Editing a nanobody against a helix-turn-helix transcriptional regulator

The nanobody covers a largely hydrophobic surface formed by two helices and the loop between them, with charged residues around the rim. The target is a helix-turn-helix transcriptional regulator from Pseudonocardiaceae, possibly just one domain of it. All the complexes here are computed models, and the binding outcomes are predictions drawn from them.

Target: MDPQGVMEDDRVRALLRALVRRVHELGPSGGVPLLDTEELGVRCLLLPMNPEPVDVLSPREREIARMVGLGHTNKMIAAVLEISLYTVSTHLRRIFAKLDVSTRAAMVAVLSDNHGLPKSG

Starting nanobody: EVQLQESGGGLVQAGGSLRLSCAASGSARRSGYSGWYRQAPGKQREVVAVILKNGNEFYVDSVKGRFTISRDNAKNTVYLQMNSLKPEDTAVYYCNVFLRGYYYHQEWGKGTLVTVSS

Here is the predicted structure of the unmutated complex.
Amino acid sequence: MDPQGVMEDDRVRALLRALVRRVHELGPSGGVPLLDTEELGVRCLLLPMNPEPVDVLSPREREIARMVGLGHTNKMIAAVLEISLYTVSTHLRRIFAKLDVSTRAAMVAVLSDNHGLPKSG
Amino acid sequence: EVQLQESGGGLVQAGGSLRLSCAASGSARRSGYSGWYRQAPGKQREVVAVILKNGNEFYVDSVKGRFTISRDNAKNTVYLQMNSLKPEDTAVYYCNVFLRGYYYHQEWGKGTLVTVSS
């Protein structure tokens, strides 16, 4: 039976709906995926169909994006993270590519409008 | 987890001074850096000053020479001395501690209101 055949089973569908409902009720505190576990002998991965833009960023990229959103300069970011200015620029370039933006202002707008960054408050 | 409490705000005349304090509590060991941030009405929250673990200080241009960030590690407290205050410094001021290498945020405190009258 192919994977689509498994989804046609009424019991499988009901269990999946209950799982998704329960996970939403618990209110994931950010980050992607909503569920990621291997403890059941398989990898169970639950991803939202409409992920927040921040969800495509790595942990380090999210940290840099947050600092940018709070107005930190690249020099401040480099000093805080103890990395070079070049490395900060490289991370920003990767963030821009992942979010399909070309400027710091556009990055902040995309992440703020979609609540991708934790709100400043 | 670190809990933060800002204090020292108030109403002050232009040209005056205030000293803000940020008491950190909880069981978390501080790492990385501490900073002061402010949010004026209708504006985004923005960095004012940061102090690194090694004691280096960074300021936004609008406060350079007027504000001084400092830290007392024995009291687990961060300060912001604000001199020559201007009406444009009016905002709610927040402190925070950022864990190096992690994306997640500490929750913001309630902040402390600074109002500078002309």

Numbering is sequential along each chain, not by an antibody scheme. Initially, the binder's framework residues Tyr37, Arg45, Val47 and Trp108 surround the target's Leu70-to-His72 stretch, while CDR2 lies against its Lys75-to-Val80 helix. Each trial modifies the best design so far, called the parent.

Trial 1. Should L52V be adopted, the target is predicted to be held more tightly. In CDR2, valine keeps leucine's packing on the target's Ala79 and Val80, and the binder's Val47 now reaches Met76. The shorter side chain may let this face settle closer to the helix. The edit is carried forward.

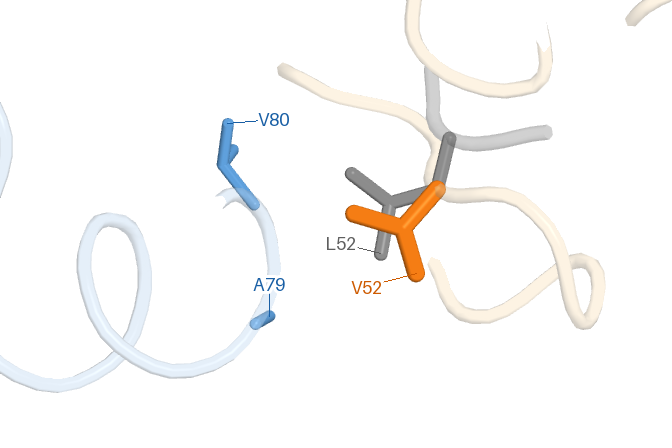
L52V beside target Ala79 and Val80, with the old side chain gray, the new one orange and target residues blue. Only one of the repeated predictions is pictured each time, with dashes for its possible hydrogen bonds; the text follows the consensus of the predictions, so the two can differ.

Trial 2. The F58W/Y104Q variant is expected to bind far less avidly than the parent. CDR2's Phe58 had rested on the target's Lys75, Met76 and Ala79, and CDR3's Tyr104 on Glu25. The variant has no reliable placement on the target, so contacts cannot tell us which edit is responsible.

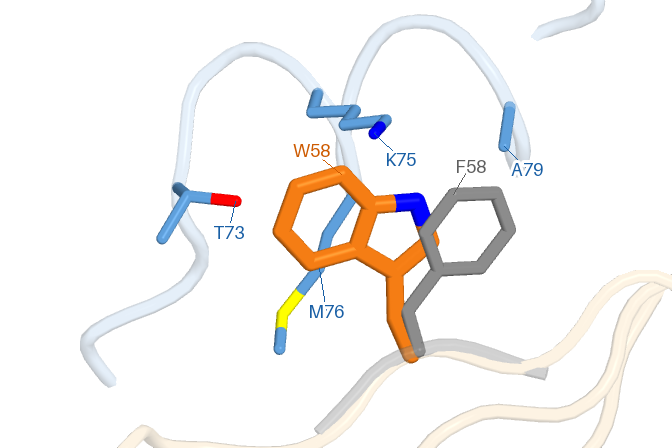
F58W overlaid on the parent's pose, near target Lys75, Met76 and Ala79.

Trial 3. Y103G/Y104L likely favors complex formation in the model. These CDR3 tyrosines had packed on the target's Arg62 and Glu63, and on Glu25, respectively. The binder now repositions: Gly103 makes a backbone hydrogen bond to Glu63, Leu104 and His105 make backbone bonds to Arg66, and Leu104 also packs on that arginine. Shedding two rings plausibly lets the main chain approach the helix. Both edits are kept.

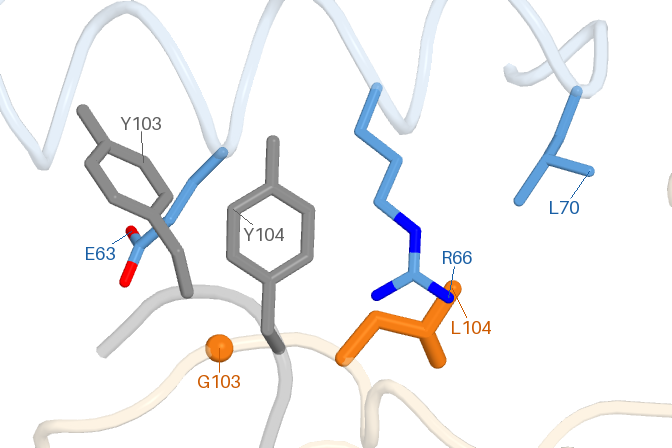
Y103G/Y104L near target Glu63, Arg66 and Leu70, with the parent overlaid on the new pose.

Trial 4. With R30G, the target should be held about equally tightly, by prediction. Neither arginine nor glycine makes a lasting contact from this CDR1 position. The parent stays.

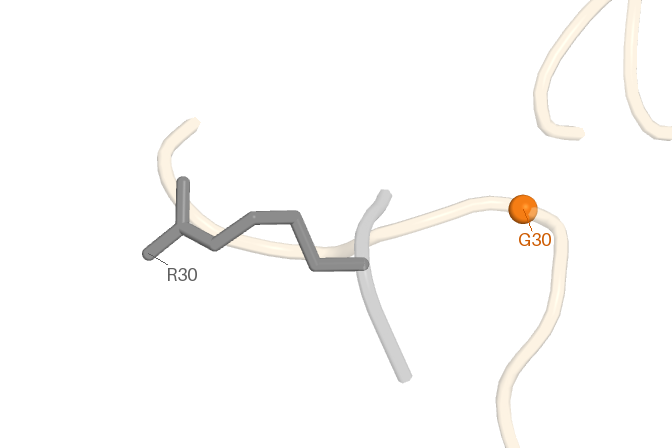
R30G, with the parent overlaid on the new pose and no target residue close enough to draw.

Trial 5. The F58W/Q106D variant is predicted to bind far less avidly. Trp58 touches the same target residues as phenylalanine, and in CDR3 Asp106 turns a glancing contact with Arg66 into a salt bridge, but the binder's Val47 loses Met76. Two large setbacks now share F58W, suggesting that the bigger ring fits poorly, though it is never tested alone.

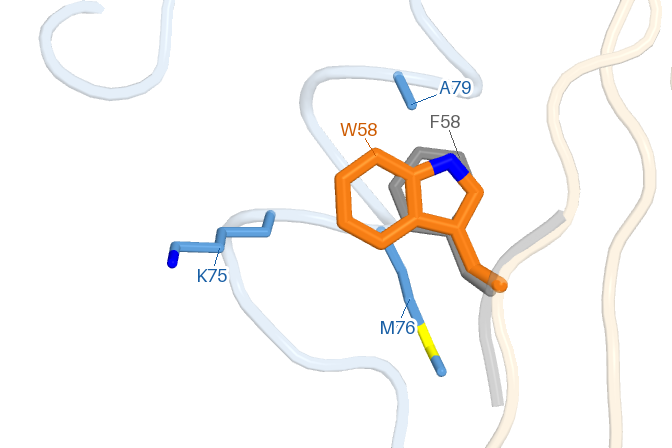
F58W against target Lys75, Met76 and Ala79.

Trial 6. H105V likely leaves modelled complex formation unaffected. This CDR3 position bonds to the target's Arg66 through its backbone, which valine does equally well. Neighboring Leu104 stops packing on Arg66, at no evident cost. The parent stays.

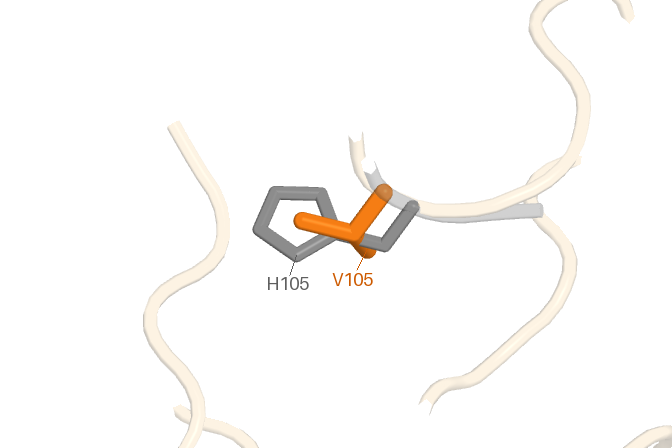
H105V, with no target residue close enough to draw.

Trial 7. Should K53I/F98L/G103E be adopted, the predicted hold weakens. In CDR3, Phe98 had covered the target's Met67, Val80 and Leu81, whereas leucine reaches only Val80. Glu103 gives up glycine's backbone bond and puts a negative charge beside the target's Glu63, a plausible source of repulsion. CDR2's Ile53, like lysine, only grazes Glu82. The edits' contributions cannot be separated.

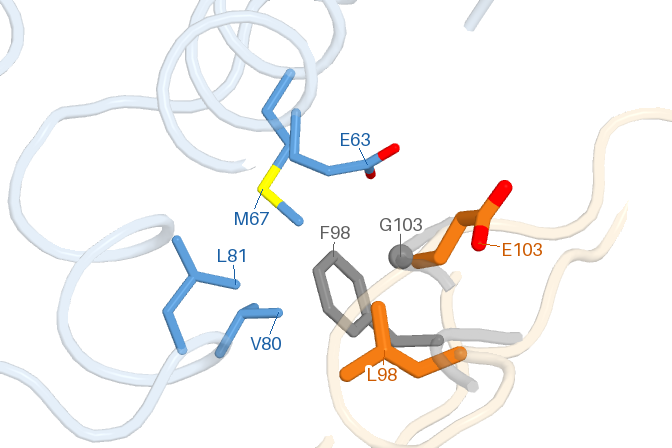
F98L and G103E near target Glu63, Met67, Val80 and Leu81.

Trial 8. The F98Y variant is expected to bind about as well as the parent. Tyrosine keeps the packing on the target's Val80 and Leu81, loses Met67 and gains a hydrogen bond to Glu63. The exchange seems even, and Phe98 stays.

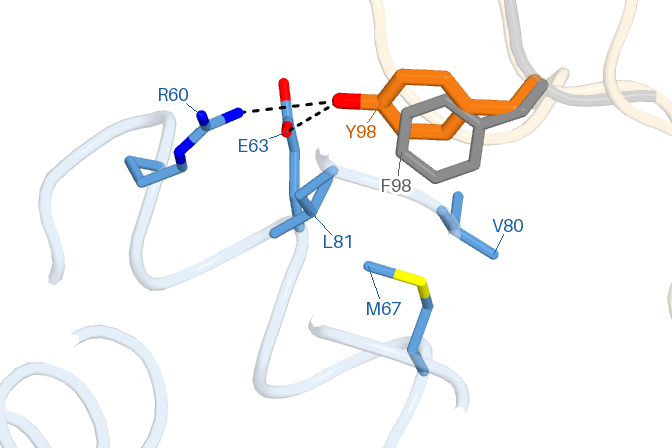
F98Y among target Glu63, Met67, Val80 and Leu81.

Trial 9. Y33S/K53R/Q106W is predicted to favor complex formation. In CDR1, serine gives up Tyr33's packing on the target's Val80 and Glu82 and its hydrogen bond to the latter. Arg53 takes over at Glu82, forming a salt bridge where lysine scarcely touched. Trp106 lays its broad ring on Arg66 and Pro118 and adds a backbone bond to Arg66, which glutamine had only brushed. All three are carried forward, with the credit undivided.

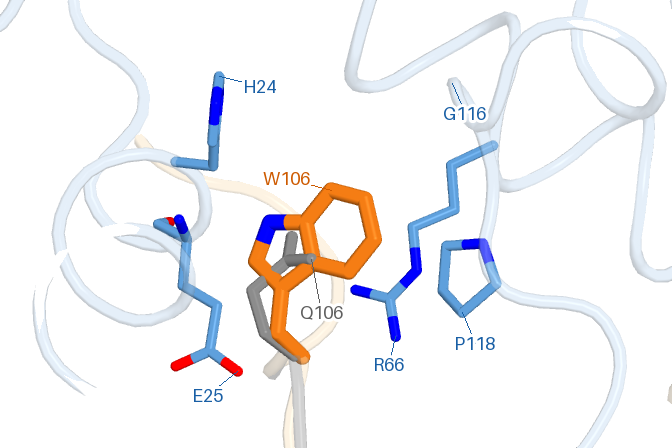
Q106W near target Arg66 and Pro118, with the parent overlaid on the new pose.

Trial 10. With R29S/F98I/L99W, the modelled grip is about equally tight. Positions 29 in CDR1 and 99 in CDR3 stay off the target, while Ile98 keeps Val80 but loses Met67. The binder shifts, moving Leu104's packing and backbone bond from Arg66 to Glu63 and bringing its Arg100 near the target's like-charged Arg60. Gains and losses apparently cancel, and the parent stays.

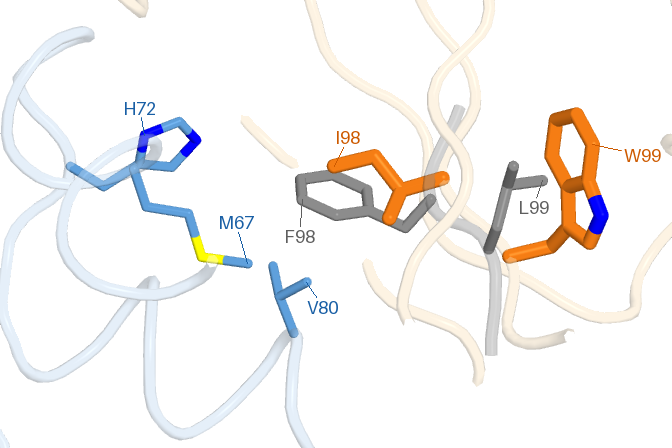
F98I and L99W with target Met67, His72 and Val80.

Trial 11. The N56E/R100M variant should bind about as well as the parent, according to the model. Neither position, in CDR2 and CDR3 respectively, engages the target steadily before or after. The binder's Gly103 regains its bond to Glu63, and framework Gln39 loses a contact with Ser120. Neither edit is kept.

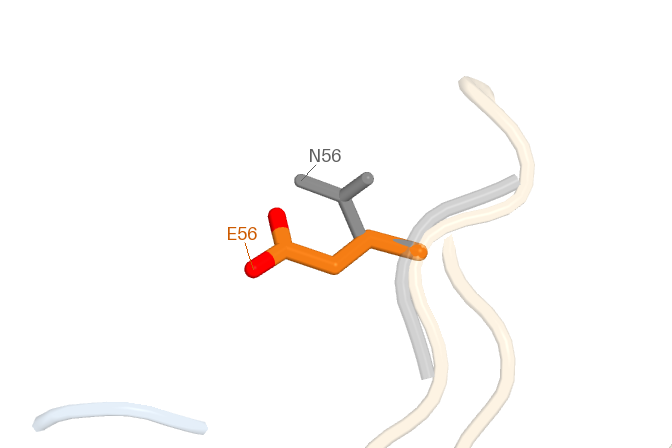
N56E, with no target residue close enough to draw.

Trial 12. G32L/E57L is expected to disfavor complex formation. Leu57 in CDR2 touches nothing, and Leu32 in CDR1 merely grazes the target's Val80 and Glu82. Yet the binder moves, and Leu104 and His105 lose their backbone bonds to Arg66. Extra packing by Phe98 and a salt bridge from Arg100 to Glu82 apparently cannot compensate.

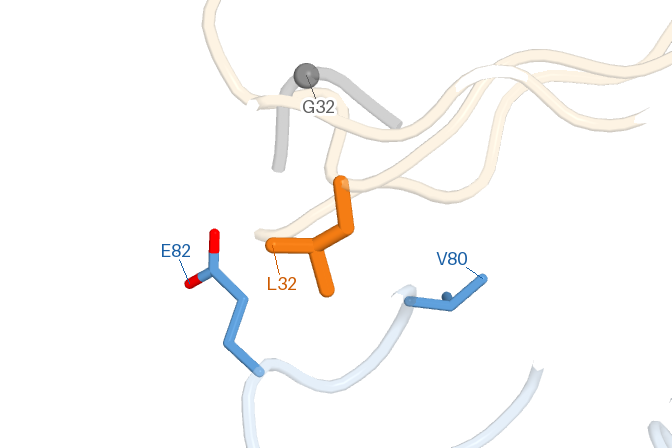
G32L beside target Val80 and Glu82.

Trial 13. Should W106R/E107D be adopted, the target is predicted to be held about equally tightly. Arg106 loses tryptophan's packing on the target's Arg66 and Pro118 but preserves the backbone bond to Arg66, and position 107 stays clear. The main chain may therefore matter more here than the ring. The parent stays.

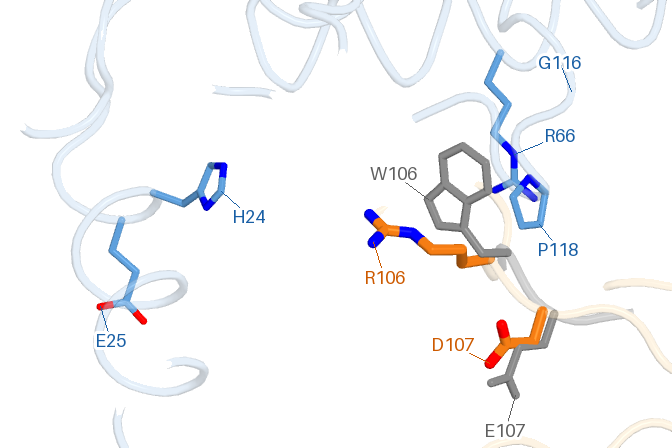
W106R/E107D near target Glu25, Arg66 and Pro118.

Trial 14. The H105V variant, now on the newer parent, is again expected to bind about as well. The backbone bond to the target's Arg66 survives, and the binder's Gln39 leaves Ser120 without apparent penalty. His105 is retained.

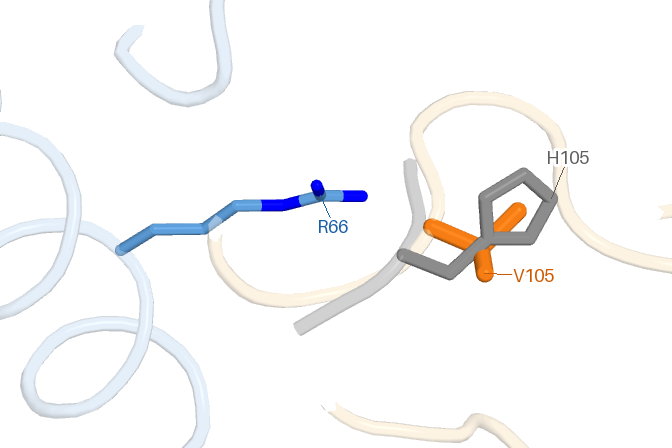
H105V beside target Arg66.

Trial 15. S33L/L104I likely disfavors complex formation in the model. Leu33 packs on the target's Val80, which serine hardly reached. Ile104 leaves Arg66 to pack on Met67 and Val80 and bond to Glu63, while the binder's His105 loses its Arg66 bond and Phe98 loses Met67. The added hydrophobic contact seems a poor exchange for CDR3's earlier arrangement.

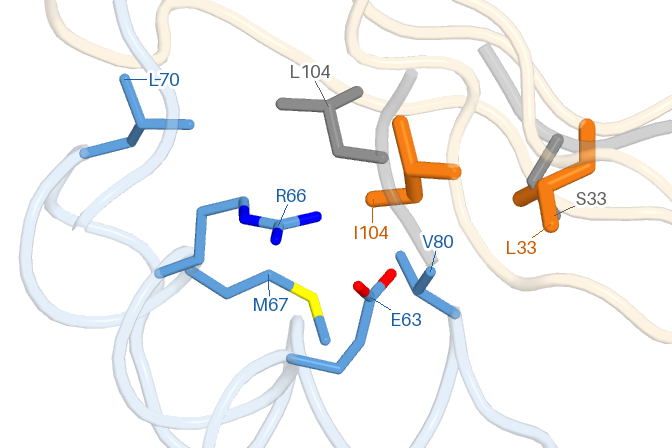
S33L and L104I with target Glu63, Arg66, Met67 and Val80.

Trial 16. With V50R/G101K, the predicted hold is far weaker. CDR2's Val50 had sat lightly against the target's His72, Met76 and Val80; arginine packs on Val80, bringing bulk and charge to a mostly nonpolar spot. CDR3's Lys101 loses glycine's faint contact with Glu63. The binder shifts, and Leu104's bond to Arg66 breaks. Arg50 is the likelier culprit, though that is an inference.

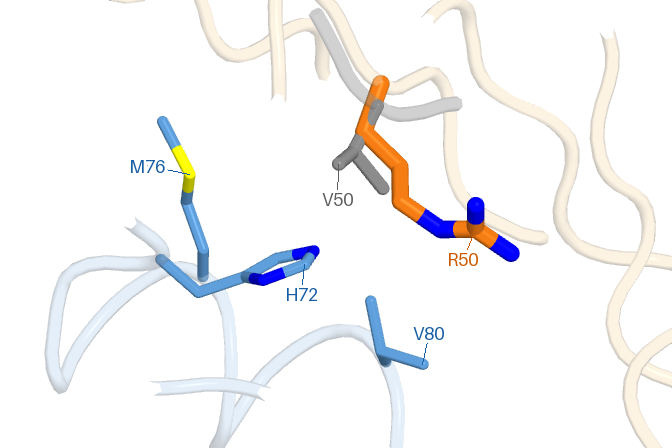
V50R facing target His72, Met76 and Val80.

Trial 17. The A28I/G32L/S34V variant is expected to bind less avidly. Of these CDR1 residues, only Leu32 comes to touch the target, lightly, at Val80. The binder again moves, and Leu104 loses both its bond and its packing with Arg66, although Trp106 gains Met67 and Leu70. The echo of trial 12 suggests that Gly32 helps preserve the binder's orientation.

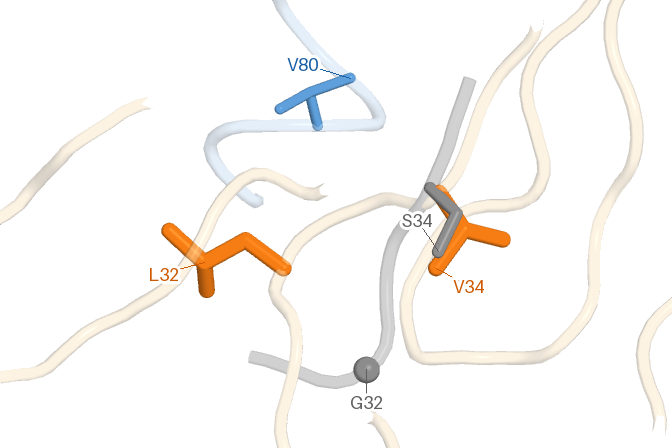
G32L and S34V with target Val80, the parent overlaid on the new pose.

Trial 18. V52W/W106H/E107R is predicted to strongly disfavor complex formation. Val52 had packed on the target's Ala79 and Val80, Trp106 had engaged Arg66 and Pro118, and Glu107 was free. No convincing arrangement emerges for the variant. Since position 106 tolerated arginine and position 52 preferred valine to leucine, crowding by Trp52 is a reasonable, unproven explanation.

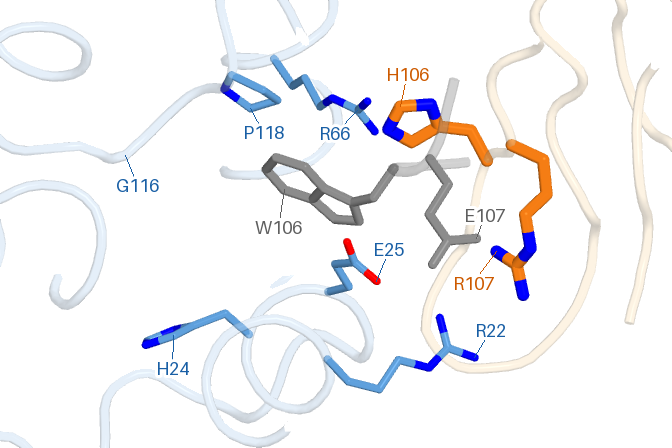
W106H/E107R overlaid on the parent's pose, near target Glu25, Arg66 and Pro118.

Trial 19. Should V52T/G101R/Y102G be adopted, the modelled hold is about unchanged. Threonine, similar in shape to valine, keeps the target's Ala79 but loses Val80. In CDR3, Arg101 gains a backbone bond to Arg60, while Gly102 loses the one tyrosine made to Glu63. These trades appear to balance, and the parent stays.

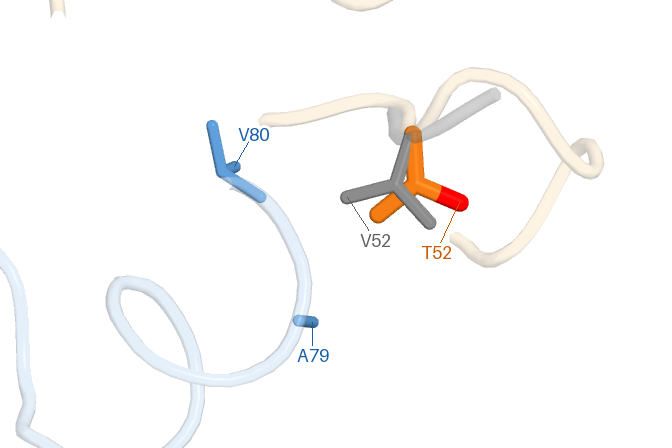
V52T beside target Ala79 and Val80.

The best design overall comes from trial 9. It carries Y33S/L52V/K53R/Y103G/Y104L/Q106W and is predicted to bind far better than the starting nanobody, with a confidently modelled interface.

Final nanobody: EVQLQESGGGLVQAGGSLRLSCAASGSARRSGSSGWYRQAPGKQREVVAVIVRNGNEFYVDSVKGRFTISRDNAKNTVYLQMNSLKPEDTAVYYCNVFLRGYGLHWEWGKGTLVTVSS

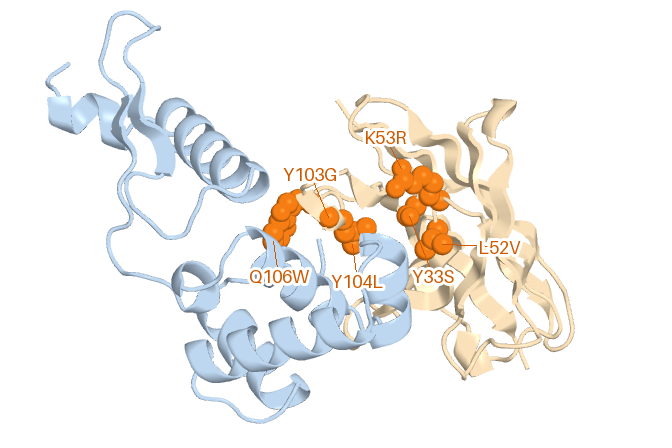
The final complex, with the target pale blue, the binder pale orange and side chains that differ from the start as orange spheres.

For this target, the predictions favor a binder that encloses Leu70 with framework Tyr37, Arg45 and Trp108, and hydrogen-bonds to Leu70 through Val47's backbone and to His72 through Tyr37. These positions are never varied, so their role rests on contacts alone. Against the target's Met76, Ala79 and Val80, the favored binder has a compact residue at 52 and phenylalanine at 58. Phe98 covers Met67 and Val80, with tyrosine an even substitute, and Arg53, alongside a small Ser33, pairs with Glu82.

In CDR3, the predictions favor main-chain bonds from position 102 to the target's Glu63 and from 104 through 106 to Arg66. Glycine at 103 and leucine at 104 suit that arrangement, while 105 and 106 allow some choice of side chain. The changes to avoid, each seen only alongside other edits, are tryptophan at 52 or 58, arginine at 50, leucine at 32, an acid at 103 and the pairing of Leu33 with Ile104. An extra salt bridge or hydrophobic contact tends to bring no predicted benefit when CDR3 loosens its hold on Arg66.